# Mutations at the interface of a nanobody and a bacterial peptidase M15

The starting design was a nanobody (VHH) modelled against a bacterial peptidase M15. Its CDR2 lay along the target's Glu12, Glu13, Val45 and Asn46, while CDR1 and CDR3 covered a largely nonpolar patch around the target's Trp44, Ile75 and Gly106. CDR3 also formed backbone hydrogen bonds with the target's Gly78 and Leu79.

Target sequence: MKPRFGEHFLCEEFACPCCGVALMDRDFMIALNRLRALAGRPIWVNSGFRCFNHNYAIGGAPGSQHMAGRAADIIIVGLTLNEMVELAEQVDAFRDGGIGVYPKKGFIHVDSRGRRARWKE

Starting nanobody: QVQLQESGGGLVQAGGSLRLSCAASGSISTLLNAGWYRQAPGKQRELVAHSNTDGRTIYADSVKGRFTISRDNAKNTVYLQMNSLKPEDTAVYYCNAVLLDVGNLVTEYWGQGTQVTVSS

This is the structural model for those sequences.
């Protein structure tokens, strides 16, 4: 049996492509599983945990929540990007955390940073 | 609207190789995630390989080291190179793609499947 973060996510889905580490914050993963339950449809994880080297190599922010295991870049099938944001706003940790929209890349970022942040790139 | 076209299946002897292709066509803005699933008679469909837009790949344990997923985003095409094939790899292989259309809707599509048969 492959290890899981809750009912719907395999740990390997969050692994850093550089080193294979998937150190995800417990409270973040509880929030992400709540989002999955609200969506009632698959969530694809484009990026989860990032080690320092990988984050640097891809131009990630020095304080990226991905390095703390508190963020994921996700795609919710069957929704527009705006609908994904609306759904993420219903999860307390993401409402009170970061939500970023990446229209050209086709995903949203959610995190549990502990302060509200919104952006569009 | 969007269609997935699979090719490359067939009959091969154990130890042989096949390369599957899946091309997406239609009103597509971006190919996001893509992968291959397989279903043997009497079994559930299982993930074989998956690729996302940031280059991360996931493989079923049974195919690691033998199969390679790759993609050509300019052609909206995903490939599965299958080496060292075993009779246990016999199944219908389905292409799966998650696409962003020109209206910013994310939609999942499945191919019709292509038969791979590995004789011992």
């Amino acid at each position: 049996m492959k290890p899981r973060f809750g009912e719907h996510f395999l740990c390997e889905e969050f692994a850093c492509p550089c080193c294979g580490v998937a150190l995800m914050d417990r409270d973040f993963m509880i929030a992400l599983n709540r989002l999955r339950a609200l969506a009632g449809r698959p969530i694809w994880v484009n990026s989860g945990f990032r080690c320092f080297n990988h984050n640097y190599a891809i131009g990630g922010a020095p304080g990226s929540q991905h390095m703390a295991g508190r963020a994921a870049d996700i795609i919710i099938v069957g929704l527009t990007l705006n609908e994904m944001v609306e759904l993420a706003e219903q999860v307390d940790a993401f409402r009170d955390g970061g939500i970023g929209v990446y229209p050209k890349k086709g995903f949203i970022h959610v995190d549990s940073r502990g302060r509200r942040a919104r952006w569009k790139e | 609207q969007v269609q997935l076209q699979e090719s490359g299946g067939g009959l091969v002897q154990a130890g042989g190789s096949l390369r599957l292709s899946c091309a997406a066509s239609g009103s597509i803005s971006t190919l996001l995630n893509a992968g291959w699933y397989r279903q043997a008679p009497g079994k559930q469909r299982e993930l074989v390989a998956h690729s996302n837009t940031d280059g991360r790949t996931i493989y079923a344990d049974s195919v690691k080291g033998r199969f390679t997923i790759s993609r050509d985003n300019a052609k909206n095409t995903v490939y599965l190179q299958m080496n060292s094939l075993k009779p246990e790899d016999t199944a219908v292989y389905y292409c799966n793609a998650v696409l962003l259309d020109v209206g910013n809707l994310v939609t999942e599509y499945w191919g019709q499947g292509t038969q791979v048969t590995v004789s011992s």

All structures and effects on binding came from computation, not measurement. Numbering runs sequentially along each chain, without an antibody scheme. Each trial mutated the best nanobody so far, called the template.

## 1. Leu32 to Ser, Asn52 to Tyr and Arg56 to His

The binder's Leu32 rested on the target's Ile75 and Gly106, while its Asn52 and Arg56 hydrogen-bonded to target backbone at Val45 and Asn46, and at Glu12, Glu13 and Val45, respectively. With all three mutated, the nanobody ended up binding far worse in the prediction. No reliable pose emerged, and no single mutation could be blamed.

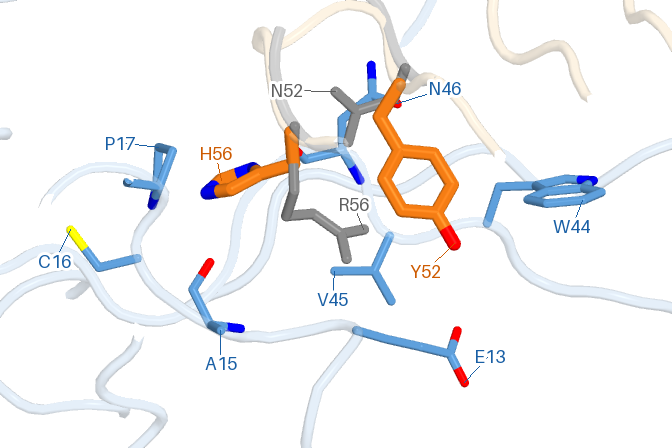
Asn52 to Tyr and Arg56 to His, overlaid on the template's pose near target Glu13, Val45 and Asn46, with old side chains gray, new ones orange and target residues blue. Each close-up shows one of several predicted models, with close polar atoms joined by dashes; the discussion ignores those that don't recur across predictions.

## 2. Thr53 to Ser

In CDR2, Thr53 only grazed the target's Asn46. The change to Ser left the predicted hold about the same, and the template stayed. Serine grazed the same residue, suggesting that the missing methyl group contributed little here.

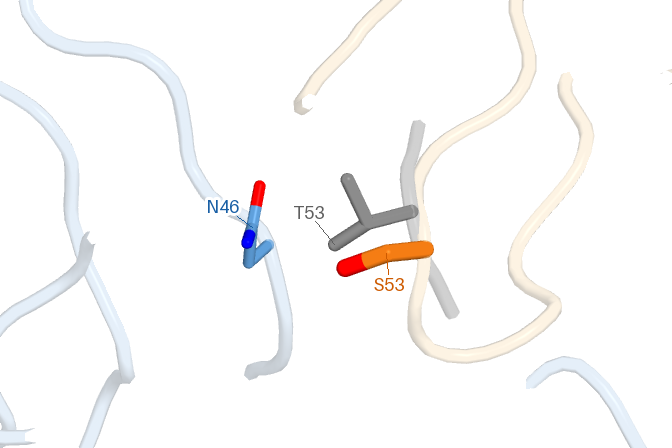
Thr53 to Ser beside target Asn46.

## 3. Leu32 to Ala

Leu32, in CDR1, lay against the target's Ile75 and Gly106. In silico, the Ala variant's affinity fell far below the template's. Its pose was uncertain, but a methyl group was probably too short to cover this nonpolar surface.

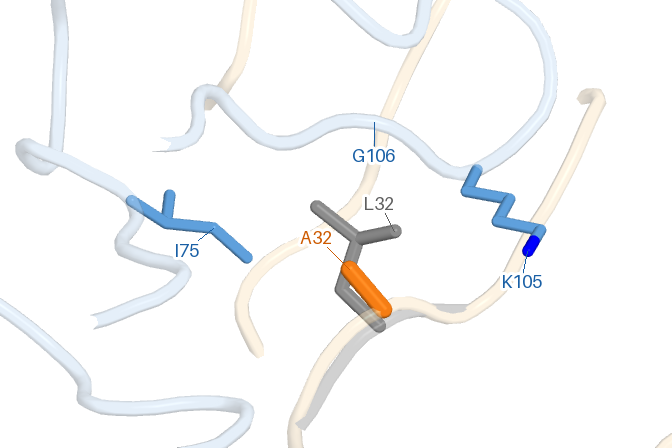
Leu32 to Ala with target Ile75, Lys105 and Gly106.

## 4. Arg56 to Glu

Arg56 tied CDR2 to the target backbone and leaned on the target's Glu13. Mutating it to Glu greatly loosened the modelled grip, leaving no dependable pose. A carboxylate cannot donate hydrogen bonds and may have been repelled by the target's Glu12 and Glu13.

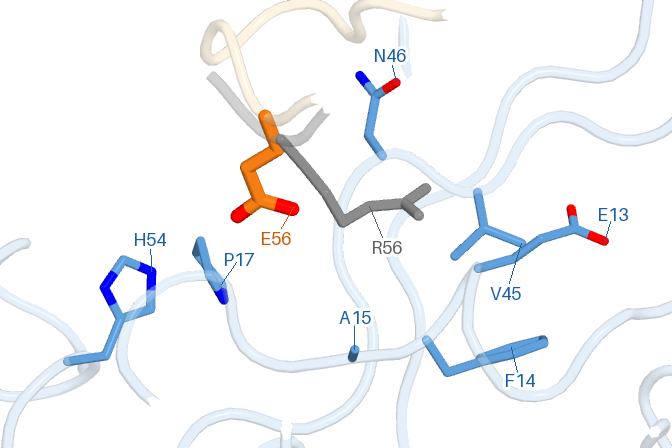
Arg56 to Glu, overlaid on the template's pose near target Glu13, Val45 and Asn46.

## 5. Arg56 to Gln

The same arginine, bonded to the target's Glu12, Glu13 and Val45, was next replaced by a neutral amide. The Gln variant was predicted to bind far worse and could not be placed reliably. Repulsion alone was therefore unlikely to explain this position; losing arginine's backbone bonds plausibly mattered too.

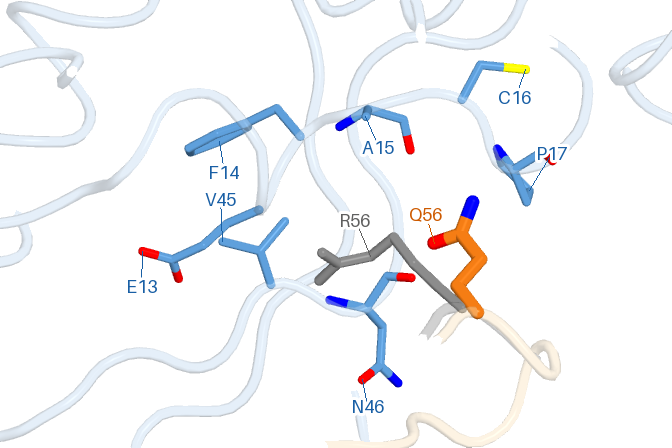
Arg56 to Gln, overlaid on the template's pose near target Glu13, Pro17 and Asn46.

## 6. Leu100 to Arg

Leu100, in CDR3, sat against the target's Gly106. The effect of Arg on the computed hold was a large loosening. No pose could be trusted, though a positive charge may have been unwelcome near the target's Lys104 and Lys105.

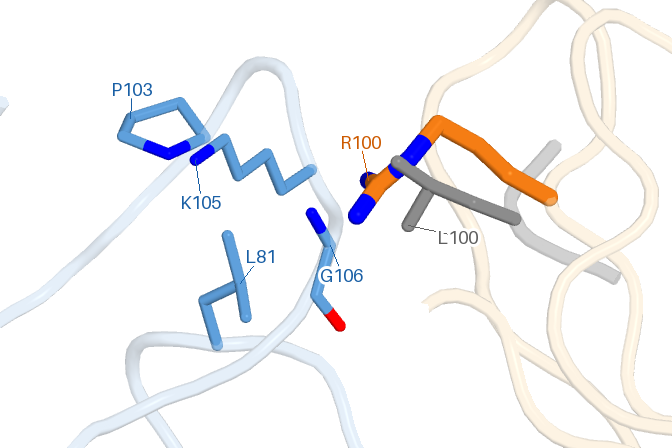
Leu100 to Arg with target Leu81, Pro103, Lys105 and Gly106.

## 7. Arg56 to Ala

This mutation cut the side chain that reached the target's Glu12, Glu13 and Val45 down to a methyl group. Predicted affinity declined, and the pose was again uncertain. Lost hydrogen bonds were the likely cause, though why the decline was milder than with Gln remained unexplained.

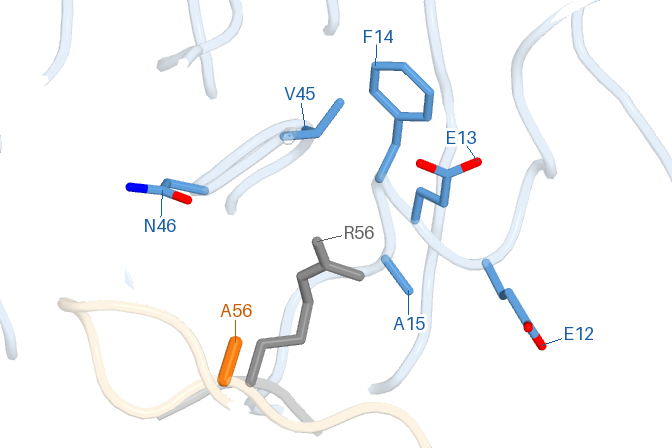
Arg56 to Ala with target Glu12, Glu13 and Val45.

## 8. Asp54 to Leu

Asp54, in CDR2, made only glancing contact with the target's Asn46 and Ser47. Replacing it with Leu greatly tightened the predicted grip, and this variant became the template. Leucine settled against the target's Asn46 and Phe107, although the binder's Arg56 lost its bond to target Val45. The gain probably came from covering an aromatic ring with a nonpolar side chain, and perhaps from removing a negative charge near the target's Asp73.

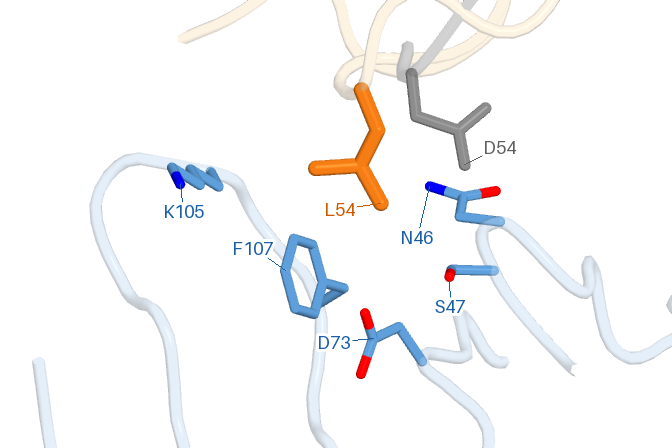
Asp54 to Leu with target Asn46, Ser47, Asp73 and Phe107.

## 9. Asn33 to Tyr

In the new template, Asn33 of CDR1 hydrogen-bonded to the target's Asn46. With Tyr there, modelled binding ended up far worse. The ring met the target's Trp44 and Ile75, and the residue bonded to target backbone at Val45 and Asn46. However, the binder's Asn52 no longer packed against target Asn46, nor its Leu54 against target Phe107, suggesting that the added bulk displaced CDR2.

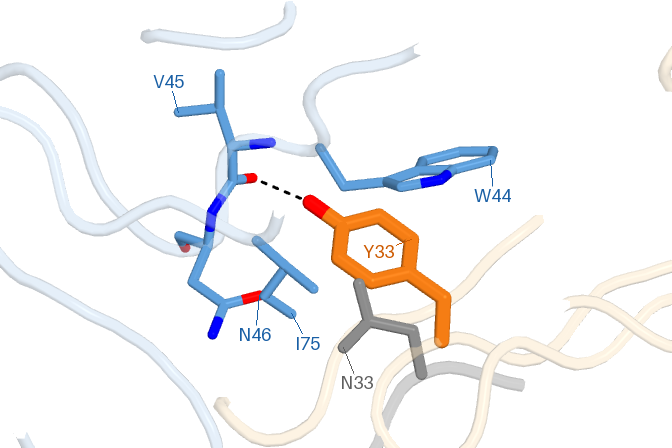
Asn33 to Tyr with target Trp44, Val45, Asn46 and Ile75.

## 10. Arg56 to Asn, Ile58 to Lys and Leu100 to Met

The binder's Arg56 still bonded to target backbone at Glu12 and Glu13, its Ile58 had no consistent partner, and its Leu100 brushed the target's Pro103 and Gly106. The three mutations tightened the predicted hold and were all carried forward.

Asn56 lay against the target's Pro17 and bonded to the backbone of target Asn46, Lys58 bonded to the backbone of target Glu12, and Met100 kept leucine's light contacts. The two CDR2 residues may have shared arginine's former role, but no mutation's contribution was isolated.

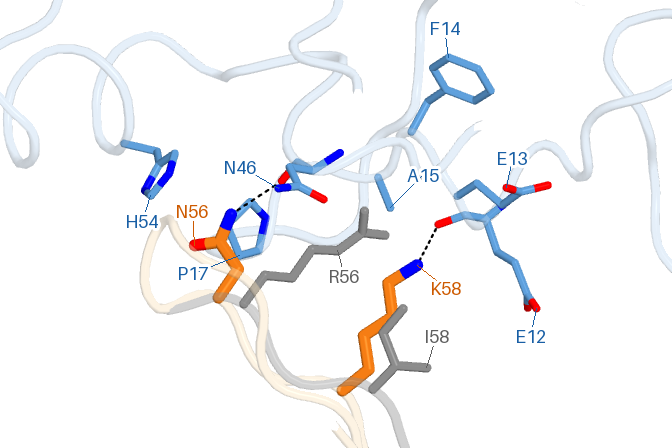
Arg56 to Asn and Ile58 to Lys with target Glu12, Glu13, Pro17 and Asn46.

## 11. Leu105 to Ser

Leu105, in CDR3, covered the target's Gly78, Leu79 and Thr80. In silico, the Ser variant's affinity dropped below the template's. Serine only skimmed the last two residues, so the loss probably reflected reduced nonpolar contact with this loop.

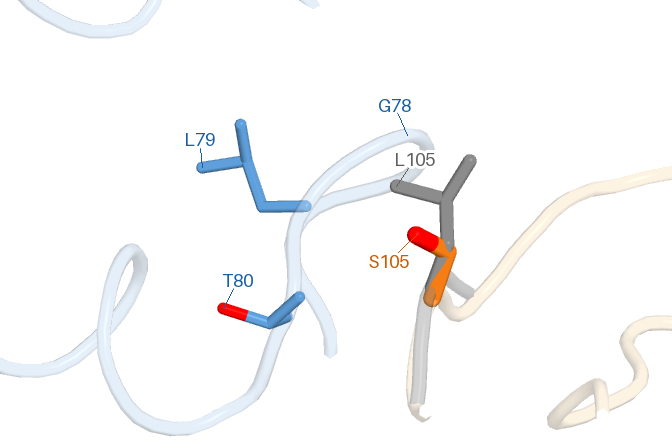
Leu105 to Ser with target Gly78, Leu79 and Thr80.

## 12. Thr53 to Asp

By now Thr53 bonded to the backbone of the target's Lys105 and pressed against that residue and target Phe107. Mutation to Asp greatly loosened the computed grip. Aspartate still touched the lysine and bonded to target Asn46, but lost the backbone bond and aromatic contact. The site seemingly preferred a small hydroxyl donor, consistent with the earlier tolerance of serine.

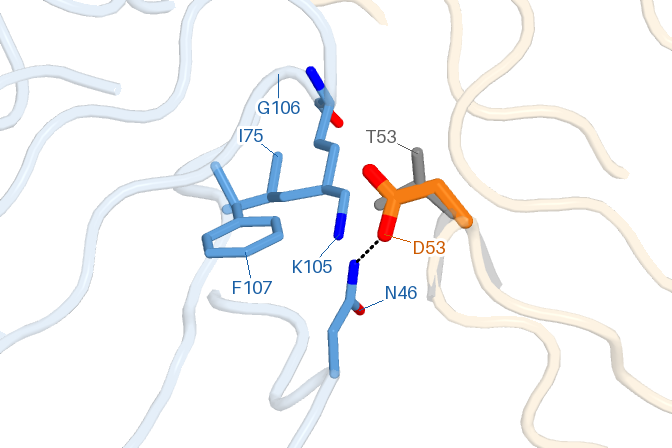
Thr53 to Asp with target Asn46, Lys105 and Phe107.

## 13. Leu54 to Phe, Met100 to Leu and Val106 to Lys

The binder's Leu54 contacted the target's Asn46, Ser47 and Phe107, and its Met100 brushed target Pro103 and Gly106. Its Val106 nestled against target Ile75 and Met84, pairing backbones with target Gly78 and Leu79. The triple mutant was predicted to bind far worse and had no reliable pose. Burying lysine in valine's nonpolar site was a plausible cause, but was not tested alone.

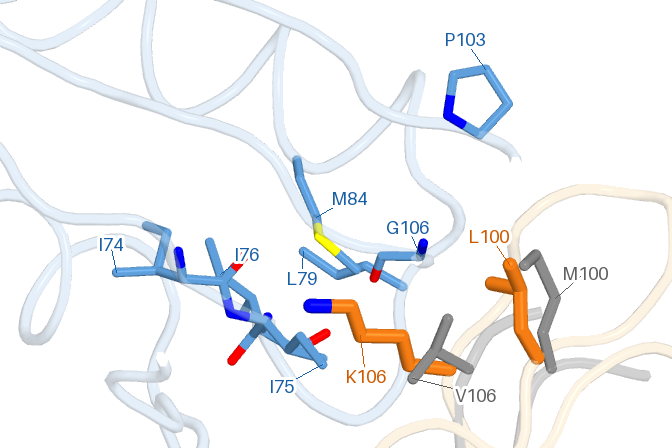
Val106 to Lys and Met100 to Leu, overlaid on the template's pose near target Ile75, Met84 and Gly106.

## 14. Asn104 to Arg

Asn104, in CDR3, lightly touched the target's Leu79, Thr80 and Leu81. The change to Arg made the modelled hold looser. Arginine kept these faint contacts and added one with target Pro103, which did not explain the decline.

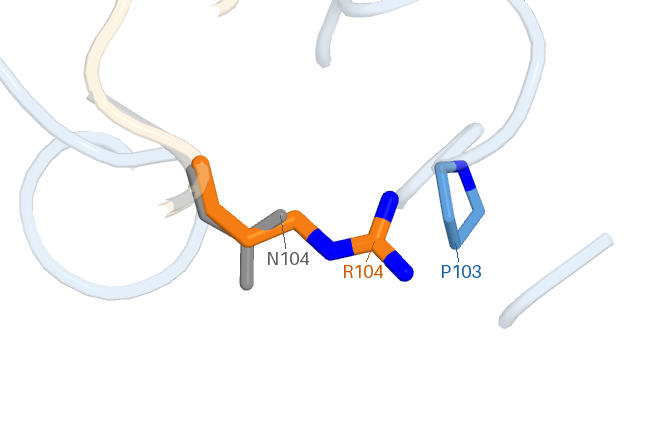
Asn104 to Arg beside target Pro103.

## 15. Val98 to Leu

Val98, in CDR3, rested on the target's Trp44. The Leu variant's computed affinity improved, and it became the template. Leucine additionally reached the target's Ile75 and Val77, probably filling the hydrophobic patch more completely. Elsewhere, the binder's Asn33 gained contact with target Trp44 and its Asn104 formed a backbone bond with target Leu81, while its Thr53 drew away from target Phe107.

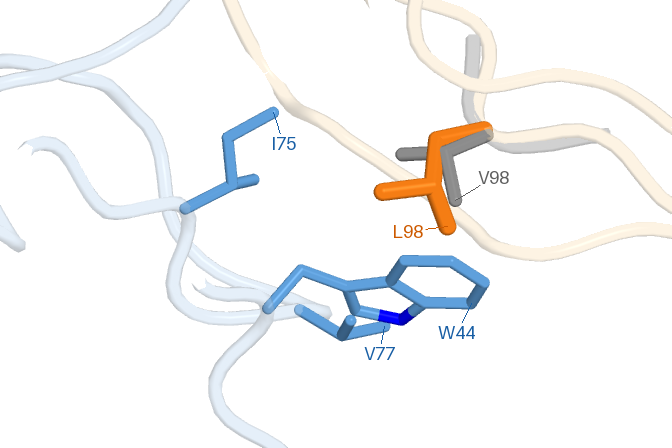
Val98 to Leu with target Trp44, Ile75 and Val77.

## 16. Asn33 to His

The binder's Asn33 now both leaned on the target's Trp44 and bonded to target Asn46. Substituting His greatly loosened the predicted grip. Histidine kept both interactions, and the binder's Thr53 gained a bond to target Asn46. Yet Thr53 stopped packing against target Lys105, as did the binder's Asn52 against target Asn46. Like tyrosine, this ring appeared to disturb CDR2.

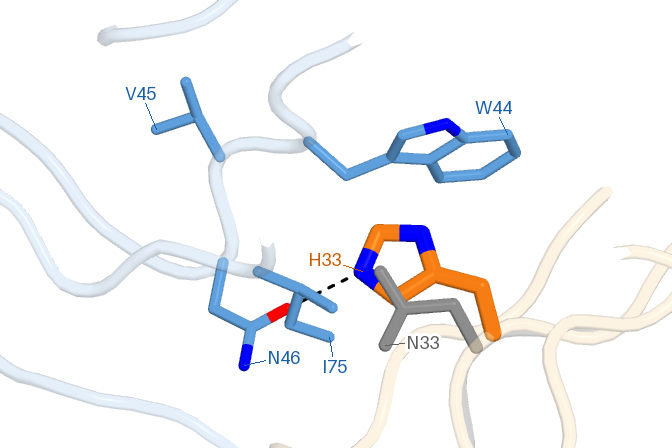
Asn33 to His with target Trp44, Val45, Asn46 and Ile75.

## 17. Leu32 to Phe

Leu32 lay on the target's Gly106. With Phe, binding ended up worse in the model. The ring added contact with target Lys105, but in CDR3, Leu98 lost target Val77, Met100 lost target Gly106, and Asn104 lost its backbone bond to target Leu81. Phenylalanine was probably too large where alanine had been too small.

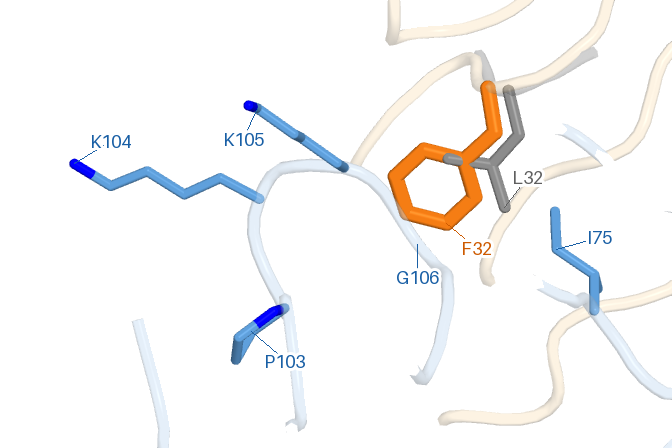
Leu32 to Phe with target Ile75, Lys105 and Gly106.

## What the target favors

The best design came from trial 15 and carried Asp54 to Leu, Arg56 to Asn, Ile58 to Lys, Val98 to Leu and Leu100 to Met. It was predicted to bind far better than the starting nanobody, with a confidently modelled interface.

Final nanobody: QVQLQESGGGLVQAGGSLRLSCAASGSISTLLNAGWYRQAPGKQRELVAHSNTLGNTKYADSVKGRFTISRDNAKNTVYLQMNSLKPEDTAVYYCNALLMDVGNLVTEYWGQGTQVTVSS

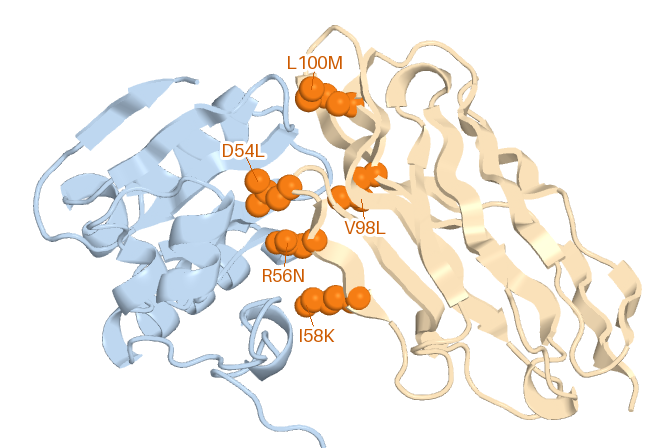
The final complex, with the target pale blue, the binder pale orange and side chains that differ from the start as orange spheres.

The predictions favored medium-sized aliphatic side chains on the target's nonpolar surfaces: binder Leu54 on target Phe107, Leu98 on target Trp44, Ile75 and Val77, Leu32 on target Gly106, and Leu105 on the target's Gly78 to Thr80 loop. The binder's Val106 anchored CDR3 against target Ile75 and Met84 and, with Asn104, paired backbones with the target.

Around the target's Asn46, the modelled interface relied on compact polar residues at binder positions 33, 52, 53 and 56, with His50 against target Trp44. Asn56 was favored only as tested, alongside Lys58 and Met100, and Lys58 was not among the final design's main contacts.

The predictions disfavored aromatic rings at binder positions 32 and 33, shrinking Leu32 or Leu105, Asp at 53 or 54, Arg at 100 or 104, and replacing Arg56 alone with Glu, Gln or Ala. Added contacts tended to help only when the neighboring loops kept most of theirs.